The target was the uncharacterized protein YbgA from Escherichia coli.

Target sequence: MNLQRFDDSTLIRIFALHELHRLKEHGLTRGALLDYHSRYKLVFLAHSQPEYRKLGPFVADIHQWQNLDDYYNQYRQRVVVLLSHPANPRDHTNVLMHVQGYFRPHIDSTERQQLAALIDSYRRGEQPLLAPLMRIKHYMALYPDAWLSGQRYFELWPRVINLRHSGVL

Starting nanobody, numbered sequentially along the chain: EVQLVESGGGVVQPGRSLRLSCAASGFTFSTDFESWVRQAPGKGLEWIGDIEGEVGTDYNPSLKSLVTISRDDSTNTLYLQMNSLRAEDTAIYYCAKLAFSSDDIEVLWGKGTLVTVSS

Structure prediction before any mutation:
Amino acid sequence: MNLQRFDDSTLIRIFALHELHRLKEHGLTRGALLDYHSRYKLVFLAHSQPEYRKLGPFVADIHQWQNLDDYYNQYRQRVVVLLSHPANPRDHTNVLMHVQGYFRPHIDSTERQQLAALIDSYRRGEQPLLAPLMRIKHYMALYPDAWLSGQRYFELWPRVINLRHSGVL
Amino acid sequence: EVQLVESGGGVVQPGRSLRLSCAASGFTFSTDFESWVRQAPGKGLEWIGDIEGEVGTDYNPSLKSLVTISRDDSTNTLYLQMNSLRAEDTAIYYCAKLAFSSDDIEVLWGKGTLVTVSS
């Protein structure tokens, strides 16, 4: 009920920052931060490709930092800046188009065309985001890919969309 | 009854500072996630900042230099310090508490406190 006051991008920021906080609570390591950054790639790209590109060199330099707490604080601030850009249909479409490539060796040409058409229908405003998302999650279950399965994008976006549709009494 | 009550709003002149309070009743603030947001007349919600744990604060980049969030666990109160107030800071200010479970977020909103910045 009360979550409906937040827009979807705000809820994504809340989940992303909370998960990042828990990494610090549970004993911060460079490996945990690198894993977090990898798992959030598609979330970040749906919000801002330019800010994601700026973040790359900073992440590449993680081993040059002696004080990991200082690194964490700066990484967190950069994530806050990135997620202050609301996700939008254009950036979501770019993410979905990238992801469909993971299934090309596994699905036939009819299935590939149907998926591409569903993504395009979302881009044109004819279908909600959940439509191509759920089709992609179906293929992810059939054809597991470790990196793609680890992407928080496919956990978080269906979750926040479903929270918004949980109704009001 | 569990509730959050904001206070400290009112009419202030531009350039002044103001501290808002958010008092919890019926529960104790934990190291969970608390947020300040505001809503200017006719506008959507604008995120101001969050506090999580003992010292984990994050701020809206556009407000970062003007605001500070703190929590006093001994008085069970969340604070928002605002400096160099401008007319565009006129809004209803809300605090919110978020509680995370494995698959869900529960949120508790305050009723809001009105700040009017007027010359």

Every structure and every effect on binding described here was computed, not measured.

## Candidate 1

E52→Q + G56→M + I105→L was predicted to bind better than the starting nanobody. In CDR2, Q52 replaced a salt bridge to target R76 with a hydrogen bond and let go of target H18. M56 lay against that same arginine, where glycine had offered no side chain. In CDR3, L105 added target I14 to its contacts, while binder F33 gained target L17 and H18. Extra nonpolar contact may have helped, though no single substitution could be credited. This candidate became the incumbent.

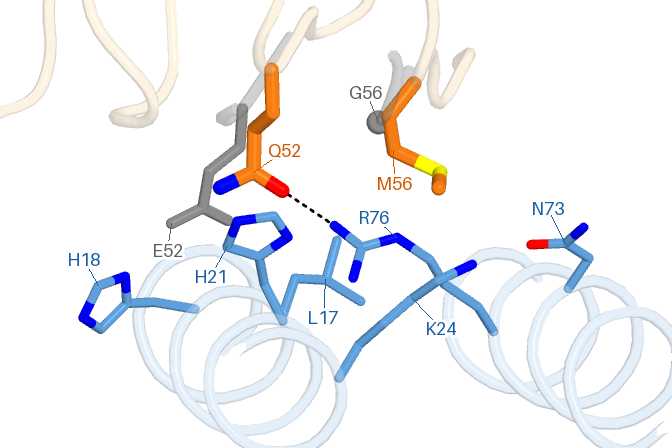
Binder E52→Q + G56→M beside target H18, H21 and R76, with old side chains in gray, new ones in orange and target residues in blue. In every panel, a dashed line is a polar contact in that particular model; the text goes by what most predictions agree on, which may be fewer bonds.

## Candidate 2

With Q52→Y, predicted affinity was higher. Tyrosine stayed against target H21 and hydrogen-bonded to target H18 instead of R76. An aromatic ring tipped with a hydroxyl plausibly suited this pair of histidines, and Y52 was carried forward.

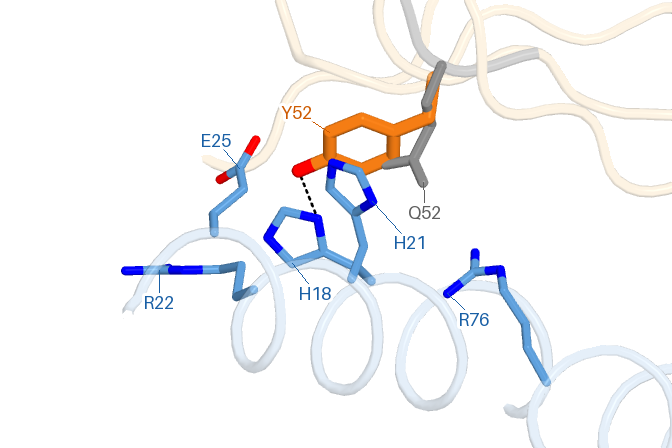
Binder Q52→Y with target H18, H21 and R76.

## Candidate 3

F33→H was predicted to bind far worse than the incumbent. This CDR1 phenylalanine had rested on target L17 and H18; with histidine, the nanobody could not be placed reliably. The site probably needed the larger, less polar ring, and F33 stayed.

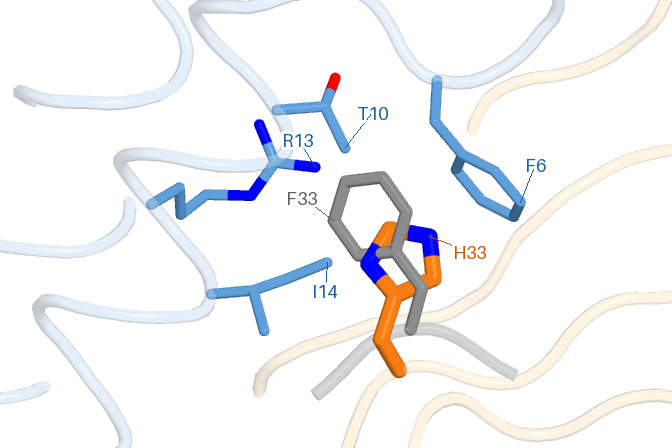
Binder F33→H near target F6, R13 and I14, with the old binder laid onto the new pose.

## Candidate 4

Predicted affinity was lower for T28→E + E54→D + E106→D. None of these positions held a steady target contact before or after. Elsewhere, binder D103 gained a salt bridge to target R159, while binder L105, V107 and W109 lost interactions with target N2 or L3. Any effect seemed indirect, and the set was dropped.

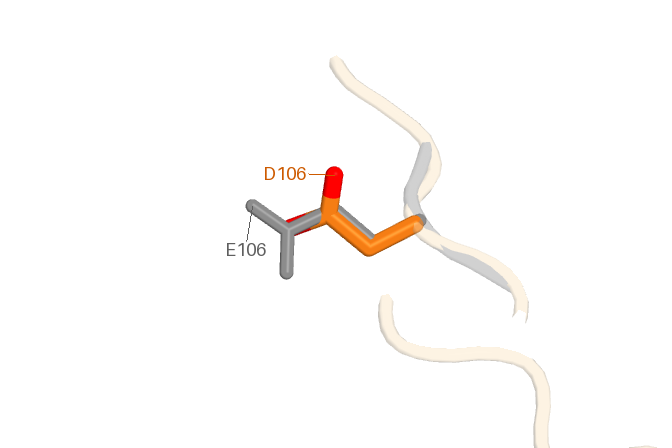
Binder E106→D, with no target residue near enough to draw.

## Candidate 5

On its own, T28→E was also predicted to bind worse. Neither side chain engaged the target, and binder V107 and W109 even gained contact with target N2, so the contacts did not explain the result. T28 was retained.

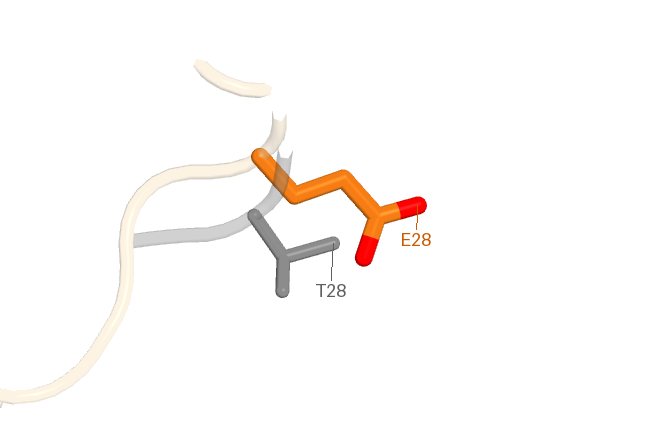
Binder T28→E, with no target residue within drawing range.

## Candidate 6

G53→P + E54→D + L98→I + S101→G had higher predicted affinity than the incumbent. I98 kept leucine's contact with target F6 but gave up target I14, which binder F33 picked up as it left target H18. D54 only grazed target H21 and K24, and P53 and G101 made no lasting contact. Proline restricts a backbone and glycine frees it, so the loops may have settled more favorably, but the individual effects were not separated. All four passed into the new incumbent.

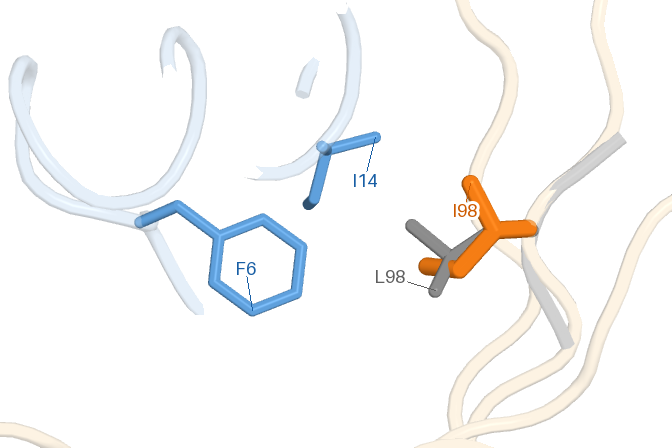
Binder L98→I beside target F6 and I14.

## Candidate 7

For F29→L + D32→Y + F33→Q + V107→D, predicted affinity was much lower. No dependable complex emerged, leaving the new contacts unknown. Binder F33 had covered target I14 and binder V107 had met target F6, so making both polar was a plausible cause. The incumbent stood.

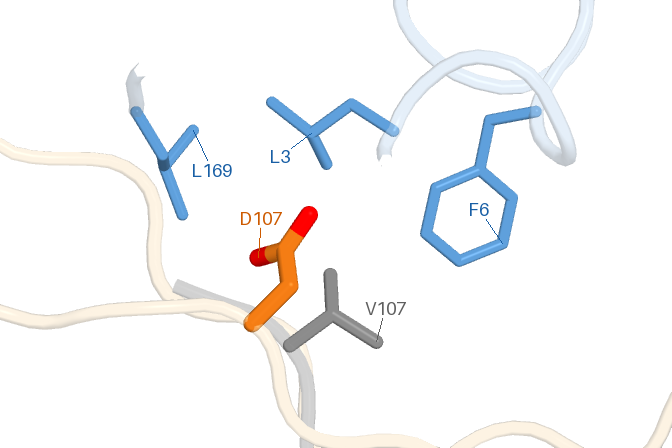
Binder V107→D with target L3, F6 and L169.

## Candidate 8

V107→D alone was predicted to bind far worse. Aspartate left target F6 for the chain's first residues, touching target M1 and L3 and hydrogen-bonding to the backbone of N2 and L3. Burying a charge is costly, and these bonds apparently could not replace valine's nonpolar fit against the ring. The substitution was discarded, and might by itself have accounted for the previous result.

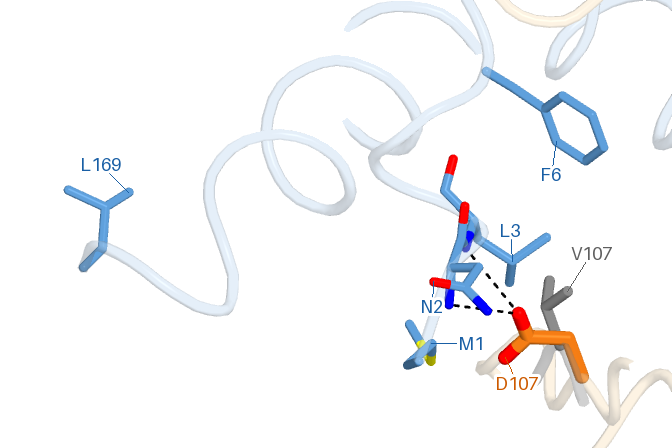
Binder V107→D among target M1, N2, L3 and F6.

## Candidate 9

F33→Y + D54→L + F100→L + L105→Y gave much lower predicted affinity. In the incumbent, F33, F100 and L105 had converged on target I14, the latter two also covering target F15. Reshaping all three may have spoiled a close hydrophobic fit, though the new pose was too uncertain to show how. Nothing was kept.

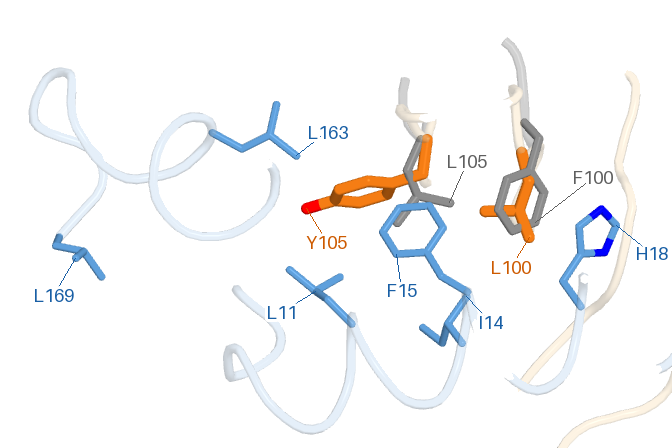
Binder F100→L + L105→Y with target I14, F15, H18 and L169.

## Candidate 10

The nanobody carrying F33→M + E34→M + Y52→D + V107→D was predicted to bind much worse, and found no convincing position on the target. In the incumbent, Y52 had leaned on target H21 and by then hydrogen-bonded to target R76. Removing the rings at binder positions 33 and 52 may have hurt, but V107→D had already caused a large drop alone. The candidate was set aside.

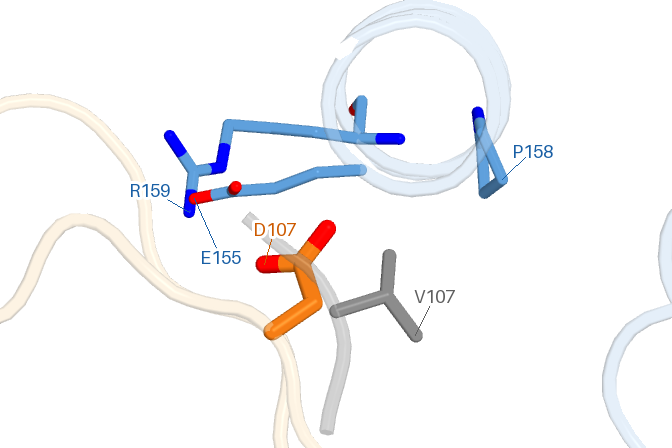
Binder V107→D near target E155, P158 and R159, with the old binder superimposed on the new pose.

## Candidate 11

Predicted affinity was far lower with D50→A + D58→E + D104→T + V107→I. Binder D58 had formed a salt bridge with target R76 and touched target V80, while binder D50 and D104 had brushed target R13 and R159, respectively. The new arrangement was unreliable. Removing two acids near arginines, or enlarging the side chains at 58 and 107, could have been responsible. The incumbent remained.

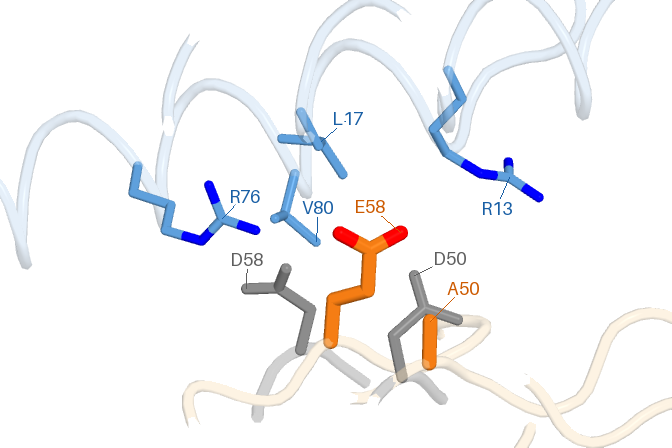
Binder D50→A + D58→E with target R13, L17, R76 and V80.

## Candidate 12

D54→L was predicted to bind worse. Aspartate had skimmed target H21 and K24, whereas leucine found no steady partner. The hydrogen bond from binder Y52 to target R76 also disappeared, as did the contact of binder V107 with target F6. An acid perhaps suited this polar edge better, and D54 stayed.

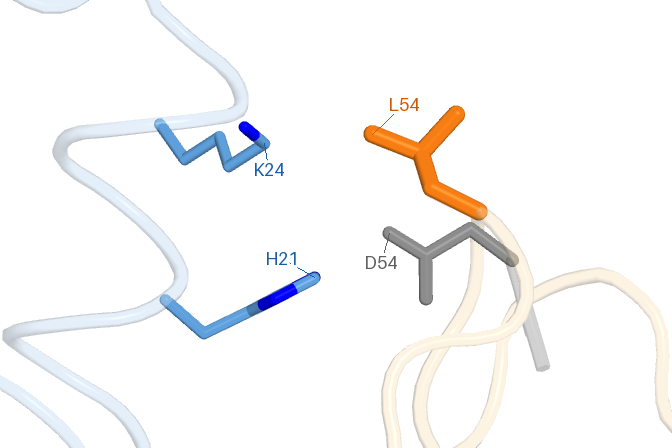
Binder D54→L beside target H21 and K24.

## Candidate 13

With D32→Y + Y52→E + D104→E + V107→D, predicted affinity was much lower. Binder D32 and D104 had made only marginal contact, whereas Y52 and V107 had sat against target H21 and F6. No trustworthy pose revealed what replaced these contacts. V107→D was again a likely contributor, so little could be concluded about its companions, and none was adopted.

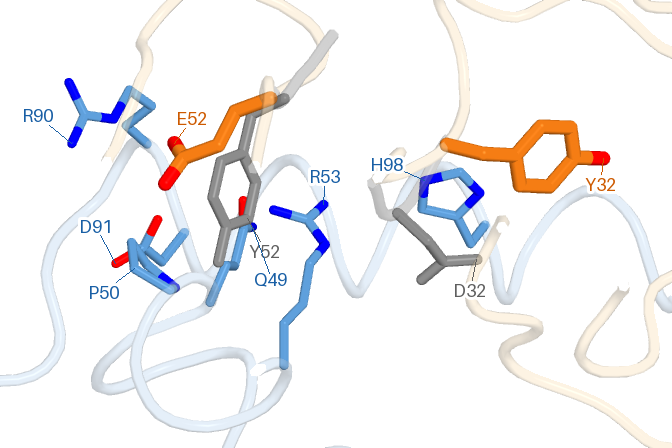
Binder D32→Y + Y52→E near target Q49, R53, R90 and H98, with the old binder overlaid on the new pose.

## Candidate 14

F33→Y + D58→Y + L105→R was predicted to bind far worse than the incumbent. It removed the acid paired with target R76 and put a charge where leucine had met target I14, F15 and L169. Either change, or the hydroxyl added at binder position 33, could have been harmful, but the modelled complex was too doubtful to tell.

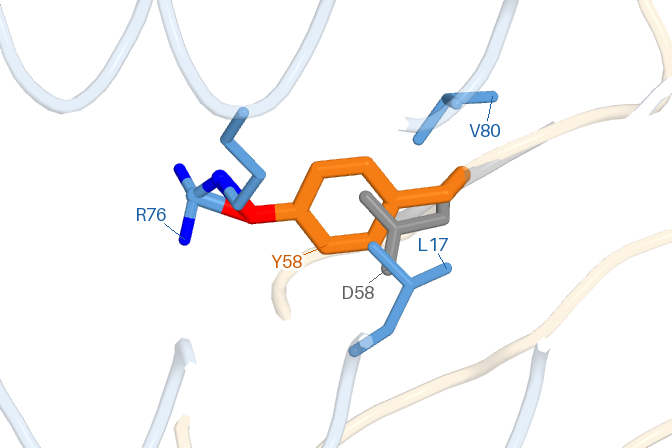
Binder D58→Y with target L17, R76 and V80.

## What the predictions favored

Candidate 6 was the best design overall and was predicted to bind far better than the start. It carried E52→Y + G53→P + E54→D + G56→M + L98→I + S101→G + I105→L.

Final sequence: EVQLVESGGGVVQPGRSLRLSCAASGFTFSTDFESWVRQAPGKGLEWIGDIYPDVMTDYNPSLKSLVTISRDDSTNTLYLQMNSLRAEDTAIYYCAKIAFGSDDLEVLWGKGTLVTVSS

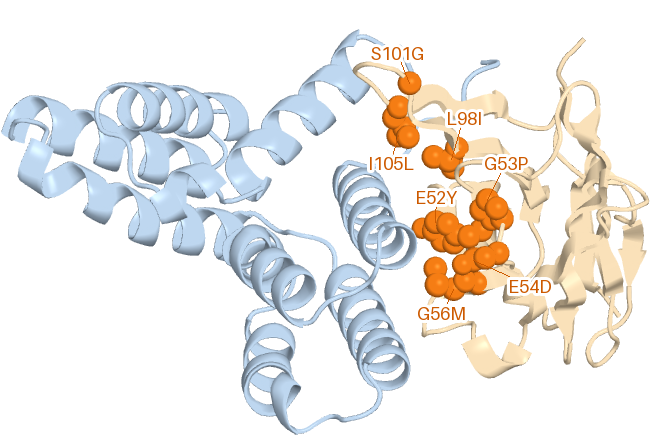
The final complex, with the target in pale blue, the binder in pale orange and side chains that differ from the start as orange spheres.

The predictions favored nonpolar side chains over two hydrophobic patches. Binder F33, F100 and L105 covered the patch around target I14 and F15, while binder I98 and V107, with framework L45 and W109, gathered around target F6. Single substitutions supported phenylalanine at 33 and valine at 107; the case for the others rested on contacts and combined substitutions.

Around target H21 and R76, the favored binder offered tyrosine at 52, which outdid glutamine directly, along with methionine at 56 and a salt-bridging aspartate at 58. Framework W47 and P61 completed the interface near target V80.

The predictions argued against histidine at binder position 33, aspartate at 107 and, less strongly, leucine at 54 or glutamate at 28. They favored keeping the hydrophobic contacts intact, even where a polar replacement offered new hydrogen bonds.